Designing a Minibinder Against ClpS

The binder covers a mostly helical surface of the cyanobacterial ATP-dependent Clp protease adapter protein ClpS, where methionines and a leucine form a nonpolar patch bordered by polar and charged side chains. All structures and binding outcomes described here are computed predictions, and none is a laboratory measurement.

Target sequence: MAEETPTRSPGGAAVLDKAPERVRKRSPRYKVLLHNDPVNSMEYVMTTLRQVVPQLSEQDAMAVMLEAHNTGVGLVIVCDIEPAEFYCETLKSKGLTSSIEPED

Starting binder, 77 residues: SSARIRELRRELEELAEEAEPGSDEMRFLRLLLEELAAVEASEDPSEEARERRRALEEMAREAIRQARRQRRERRAQ

Predicted complex (target, then binder):
Amino acid sequence: MAEETPTRSPGGAAVLDKAPERVRKRSPRYKVLLHNDPVNSMEYVMTTLRQVVPQLSEQDAMAVMLEAHNTGVGLVIVCDIEPAEFYCETLKSKGLTSSIEPED
Amino acid sequence: SSARIRELRRELEELAEEAEPGSDEMRFLRLLLEELAAVEASEDPSEEARERRRALEEMAREAIRQARRQRRERRAQ
Repeated sequence: MAEETPTRSPGGAAVLDKAPERVRKRSPRYKVLLHNDPVNSMEYVMTTLRQVVPQLSEQDAMAVMLEAHNTGVGLVIVCDIEPAEFYCETLKSKGLTSSIEPED
Repeated sequence: SSARIRELRRELEELAEEAEPGSDEMRFLRLLLEELAAVEASEDPSEEARERRRALEEMAREAIRQARRQRRERRAQ
């Protein structure tokens, strides 16, 4: 039989001290990656990158594409999980191959 | 080598002139020309610069092949 108290006491200070794992200074960061694309034209990939991530300059977008061509993946941007998911899904909806992974 | 970049630039200039004015293709080809010119002028000896130069040359060759294939396919229609 599980012995439990239906009402939690606010005086569980020792337990609260044991749960400071939620004390964080900032949200985790995620990398948004573009994978090499043998299907879409290079001009489409560049135009699409800048439409989805308008803070990328032309030079930034070219660097991402060169990295993807050279190594298989290029780093688009590092940001919080919610914008990272948005960028990744939007790039995929436009026919590009994208993924996210934790920065750490 | 400098000669290889100069030849890639010549071919890209021709393709950019043939591209539809204001098109995404024309803009991409012109940007690629700018990047090749910058690399040709650069004397940066770092490994990162050499890797970027090599990647840019490979991308330029692929862009030329794609553009010429597309033009052949249009003529064959």

The binder meets this surface with helices 2 and 3. Each mutant is made from the best design so far, called the parent, and compared with it. Residues belong to the binder unless marked as ClpS or target residues.

1. Arg27 to Asp with Glu35 to Gln scores about level with the parent and is not kept. On helix 2, Arg27 lies near a like charge, ClpS Arg50, but so does Asp27, near ClpS Glu58, perhaps trading one repulsion for another. Position 35 rests against target Met62 either way.

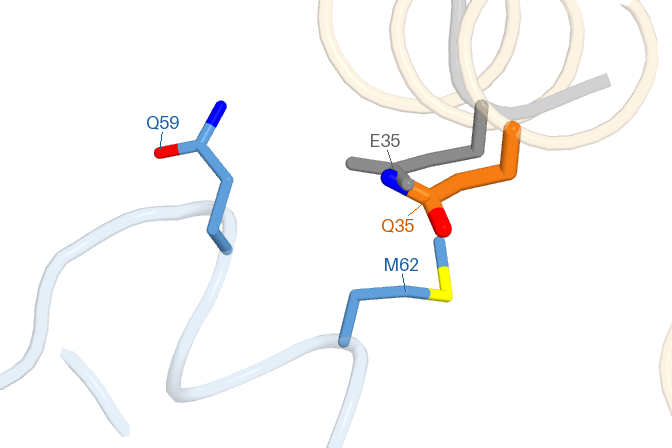
Glu35 to Gln beside ClpS Gln59 and Met62, with the old side chain gray, the new one orange and target residues blue. Dashes in these pictures mark polar contacts in a single prediction; the text goes by what most predictions agree on, which may be fewer bonds.

2. Ala3 to Pro with Ala55 to Glu scores far below the parent, and the mutant cannot be placed reliably. Ala3 in helix 1 has no lasting target contact, while Ala55 in helix 3 touches ClpS Asn70. Proline may disturb the helix, or glutamate may crowd the interface.

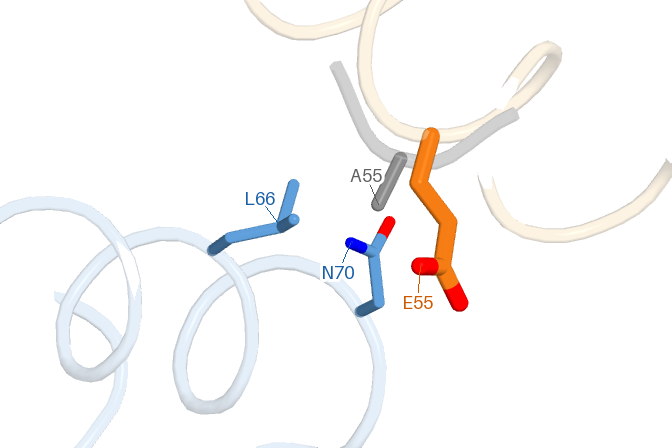
Ala55 to Glu beside ClpS Leu66 and Asn70.

3. Asp24 to Gln, in helix 2, falls far below the parent. Aspartate lies against ClpS Glu43 and Thr47; glutamine hydrogen-bonds to the threonine but leaves the glutamate. A short side chain may fit this edge better.

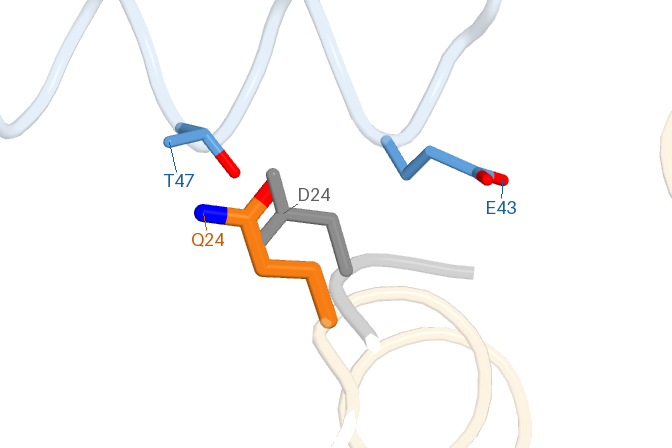
Asp24 to Gln beside ClpS Glu43 and Thr47.

4. Met59 to Phe with Ala63 to Arg scores far below the parent. On helix 3, Met59 contacts ClpS Met42, Met65, Leu66 and His69, and Ala63 grazes target Met42. The mutant has no dependable binding position, so its contacts cannot show which mutation is responsible.

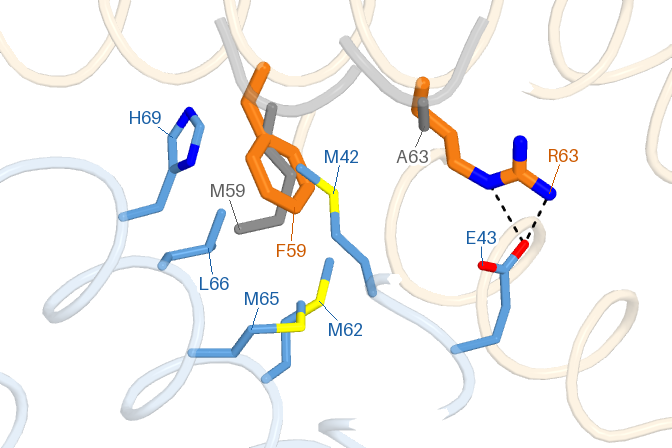
Met59 to Phe and Ala63 to Arg near ClpS Met42, Met65, Leu66 and His69.

5. Leu32 to His puts the mutant far below the parent. The helix 2 leucine sits against ClpS Met62, whereas with histidine the binder's placement becomes uncertain. A polar ring probably suits that nonpolar neighbor poorly.

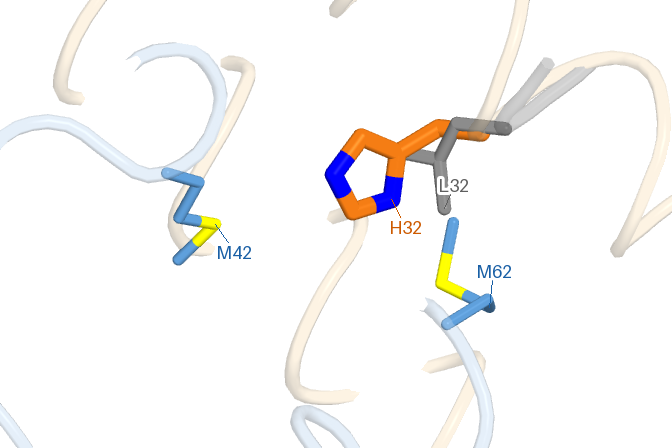
Leu32 to His, laid onto the parent's pose, near ClpS Met42 and Met62.

6. Asp24 to Glu scores below the parent. The charge is preserved, yet the longer side chain only brushes ClpS Glu43 and Thr47. Together with the glutamine mutant, this suggests that length matters here.

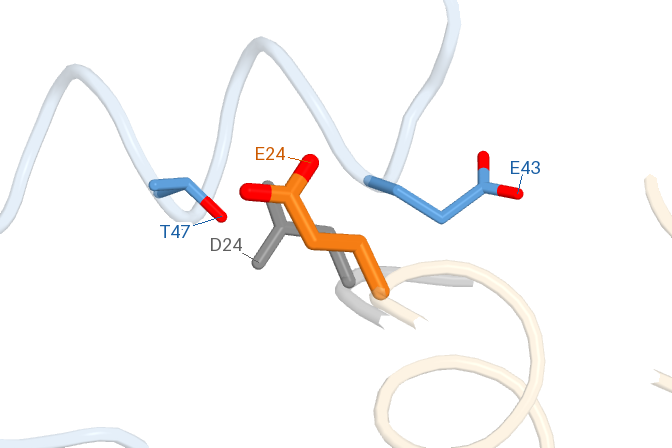
Asp24 to Glu beside ClpS Glu43 and Thr47.

7. Leu32 to Val comes in below the parent. Valine is nonpolar but scarcely reaches ClpS Met62, and a new contact from Met59 to that residue apparently does not compensate. Position 32 seems to need reach as well as hydrophobicity.

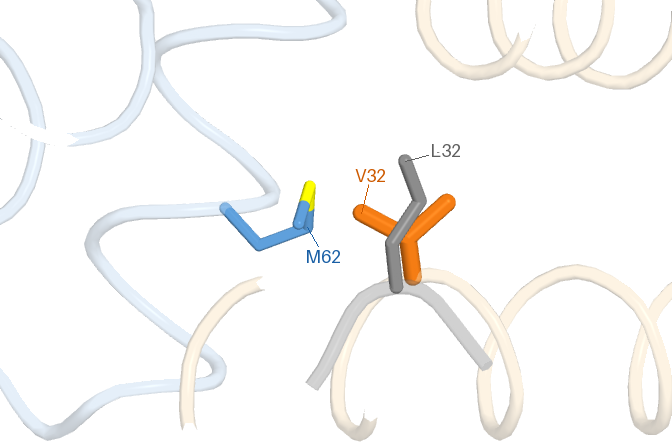
Leu32 to Val beside ClpS Met62.

8. Asp24 to Tyr with Phe28 to Leu scores far below the parent, leaving no well-defined complex. Phe28 in helix 2 spans ClpS Met42, Glu43, Met46 and Met62. Leucine may cover that patch less fully, or tyrosine may be too large for the aspartate's site.

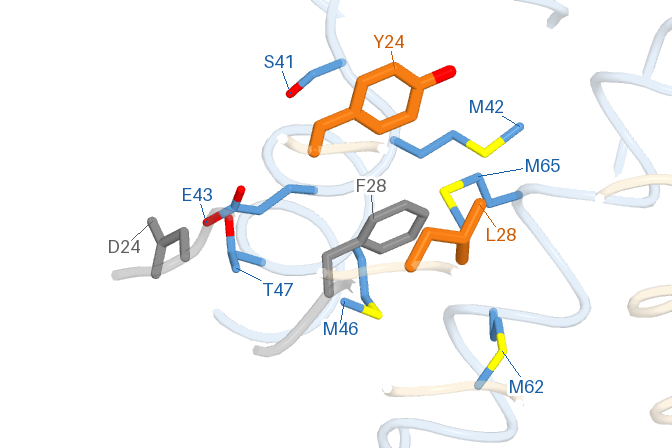
Phe28 to Leu and Asp24 to Tyr near ClpS Met42, Glu43, Met46, Thr47 and Met62.

9. Ala55 to Ile lands far below the parent. Isoleucine keeps the contact with ClpS Asn70 and adds target His69, to which Glu58 now hydrogen-bonds. These gains do not explain the drop, and they show that more contacts need not improve predicted binding.

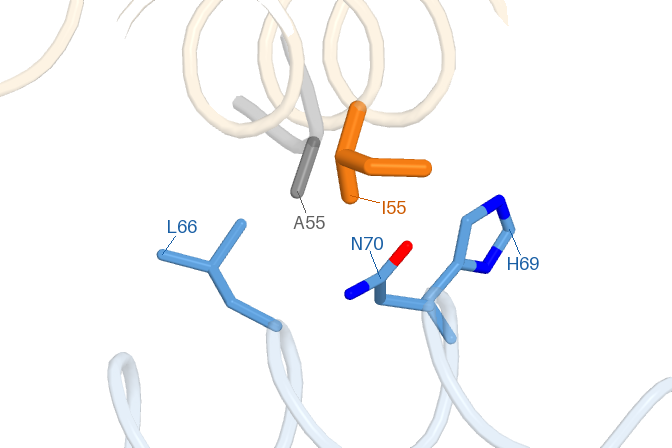
Ala55 to Ile beside ClpS Leu66, His69 and Asn70.

10. With Met59 changed to Leu, the mutant scores far below the parent and has no reliable placement. Both residues are nonpolar, but the shorter, branched leucine may be unable to follow methionine across ClpS Met42, Met65, Leu66 and His69.

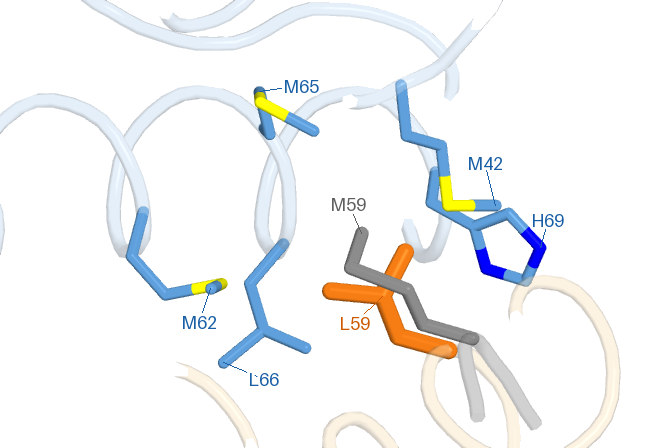
Met59 to Leu among ClpS Met42, Met62, Met65, Leu66 and His69.

11. Glu62 to Asp, in helix 3, scores far above the parent, and this mutant becomes the new parent. Aspartate keeps the hydrogen bond to ClpS His69 while giving up contact with target Met42. Elsewhere, Ala55 gains contact with ClpS Leu66, and Gln66 hydrogen-bonds to ClpS Glu43. Making the same bond with a shorter side chain may let helix 3 settle more favorably.

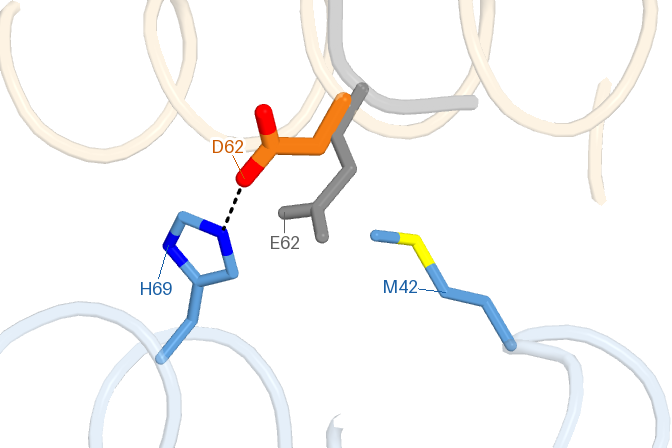
Glu62 to Asp beside ClpS Met42 and His69.

12. Ala63 to Ile scores far below the parent, which now carries Asp62. Isoleucine meets ClpS Met42 more fully, but Asp24 loses target Glu43 and Thr47, and Met59 loses target Met65. The added bulk may lever other parts of the interface apart.

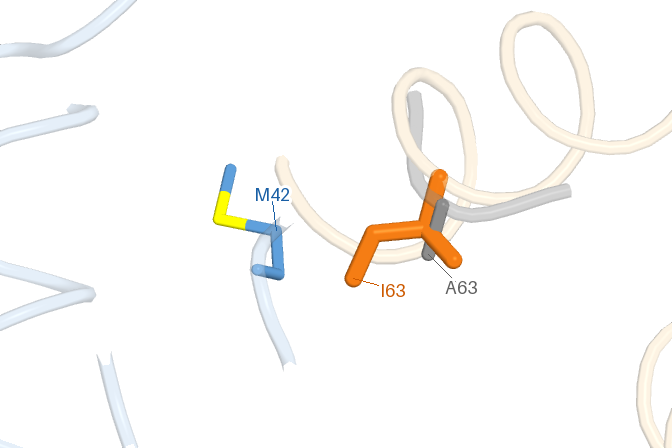
Ala63 to Ile beside ClpS Met42.

13. Phe28 to Lys with Asp62 to Glu drops far below the parent, and the binder sits differently. Lys28 leaves the methionine patch for ClpS Gln59 and Ala63 and forms a salt bridge with ClpS Asp60. Glu62 lies against the like-charged target Glu58 instead of bonding to target His69. A charge probably suits the patch poorly, although this mutant also undoes the earlier gain.

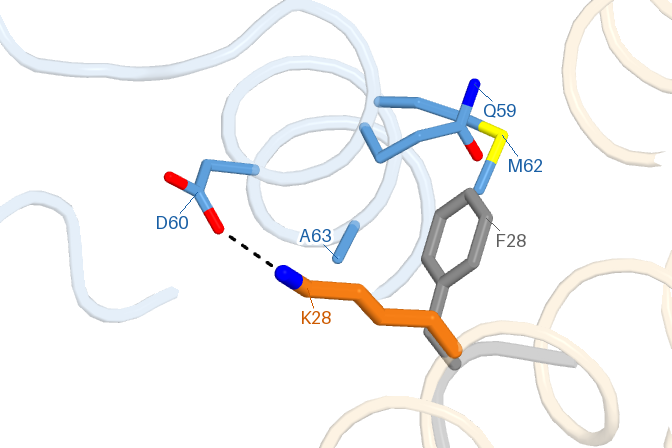
Phe28 to Lys, with the parent laid onto the new pose, near ClpS Gln59, Asp60, Met62 and Ala63.

14. Phe28 to Tyr with Ala63 to Ile scores far below the parent, with no trustworthy arrangement on the target. A hydroxyl may be unwelcome among the ClpS methionines, but Ile63 is very costly alone, so tyrosine cannot be judged separately.

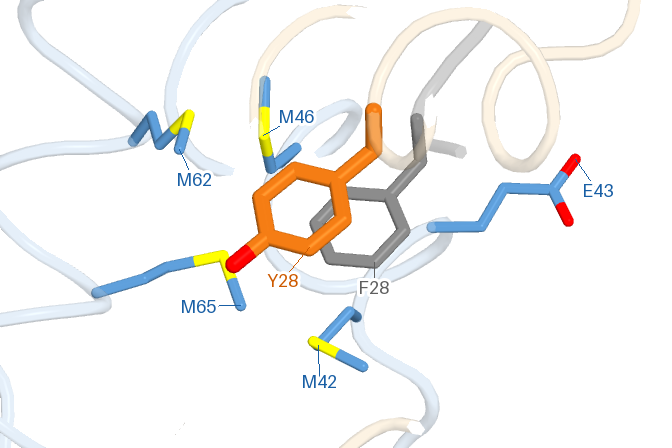
Phe28 to Tyr among ClpS Met42, Glu43, Met46, Met62 and Met65.

15. Leu31 to Pro with Arg52 to Tyr ends far below the parent. Position 31 still touches ClpS Met46, Glu58 and Met62, and position 52, in helix 3, still touches ClpS Leu66. However, Asp24, Glu35 and Ala55 lose target Glu43, Met62 and Leu66, respectively. Proline cannot donate a backbone hydrogen bond and may distort helix 2.

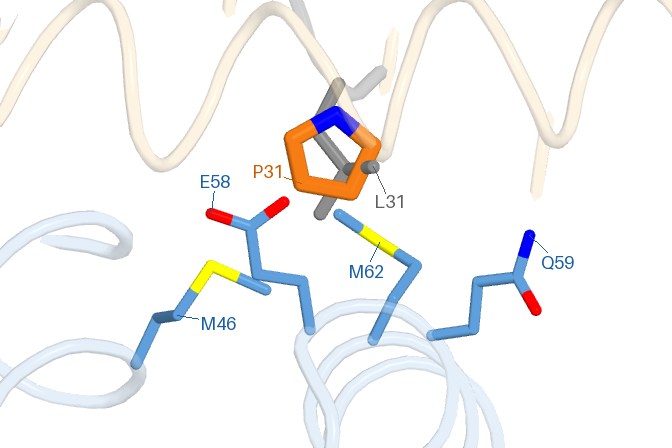
Leu31 to Pro beside ClpS Met46, Glu58, Gln59 and Met62.

16. Glu35 to Val with Met59 to Phe scores above the parent, and both mutations are carried forward. Val35 only grazes ClpS Met62. Phe59 gives up that residue but retains ClpS Met42, Met65, Leu66 and His69. Glu25 also loses target Glu43, and Ala55 and Leu56 lose target Leu66. A rigid ring may fit this patch well, but the contacts do not explain the gain, and neither mutation is tested alone. In hindsight, Arg63 is the likelier problem in mutant 4, though that parent is different.

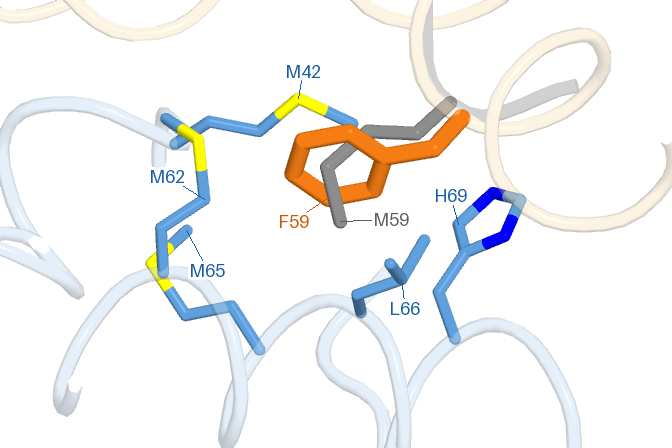
Met59 to Phe among ClpS Met42, Met62, Met65, Leu66 and His69.

17. Leu31 to Val roughly ties with the parent, so leucine stays. Valine keeps ClpS Met46, Glu58 and Met62 but loses target Gln59, which now hydrogen-bonds to Glu34. The two changes in contact may offset each other.

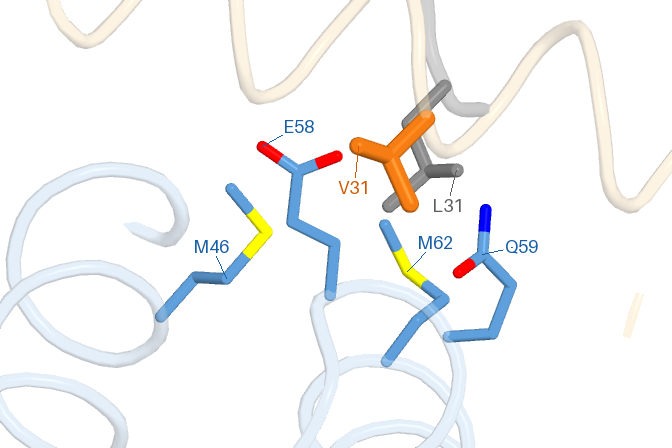
Leu31 to Val beside ClpS Met46, Glu58, Gln59 and Met62.

18. Phe59 to Tyr with Ala63 to Leu scores far below the parent. Position 63 stays against ClpS Met42, but Tyr59 loses target Met65 and Asp24 loses target Thr47. Glu25, Phe28 and Leu56 gain ClpS Glu43, Met65 and Leu66, respectively. The loss at Asp24 echoes mutant 12 and suggests crowding at position 63, though the hydroxyl may contribute.

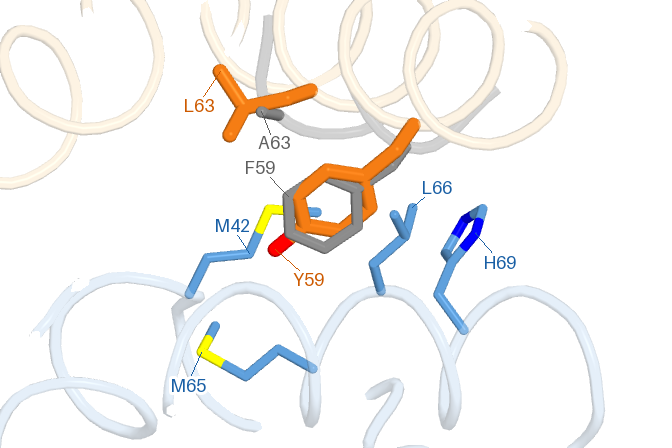
Phe59 to Tyr and Ala63 to Leu near ClpS Met42, Met65, Leu66 and His69.

19. Arg52 to Tyr scores about even with the parent and is not kept. Arginine has no persistent target contact in this parent, while tyrosine reaches ClpS Leu66 without evident benefit. This tolerance points toward proline as the problem in mutant 15.

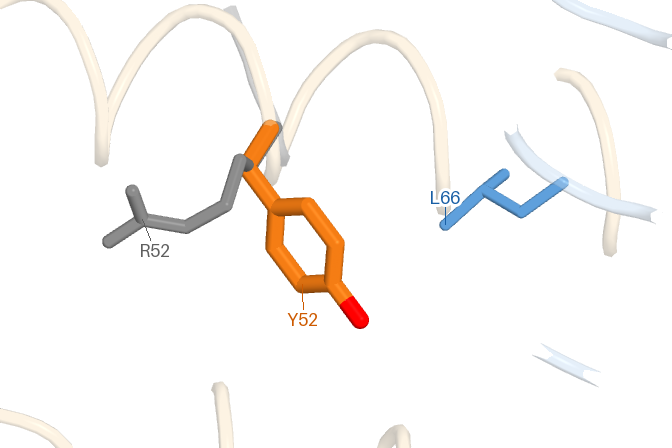
Arg52 to Tyr beside ClpS Leu66.

The best design is mutant 16, carrying Glu35 to Val, Met59 to Phe and Glu62 to Asp. It scores far above the starting binder, and its interface is predicted with confidence.

Final sequence: SSARIRELRRELEELAEEAEPGSDEMRFLRLLLEVLAAVEASEDPSEEARERRRALEEFARDAIRQARRQRRERRAQ

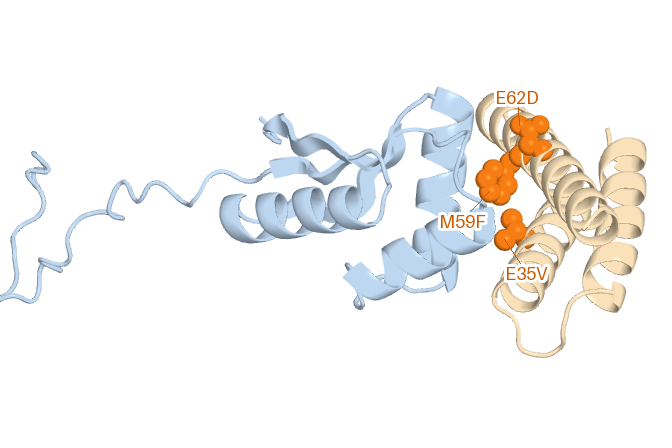
The final complex, with ClpS pale blue, the binder pale orange and the side chains that differ from the start as orange spheres.

Against this target, the predictions favor nonpolar side chains over the methionine patch. Phe28 covers ClpS Met42, Met46 and Met62, supported by leucine or valine at position 31 and leucine at position 32. Position 59 covers ClpS Met42, Met65, Leu66 and His69, and accepts methionine or, alongside Val35, phenylalanine, but not leucine.

At the rim, they favor short acidic side chains, with Asp24 hydrogen-bonded to ClpS Thr47 and Asp62 to ClpS His69, while Gln66 bonds to the backbone of target Met42. They favor alanine at positions 55 and 63, and weigh against bulk there, longer side chains at 24 and 62, polar or charged groups on the methionine patch, and probably proline within helix 2.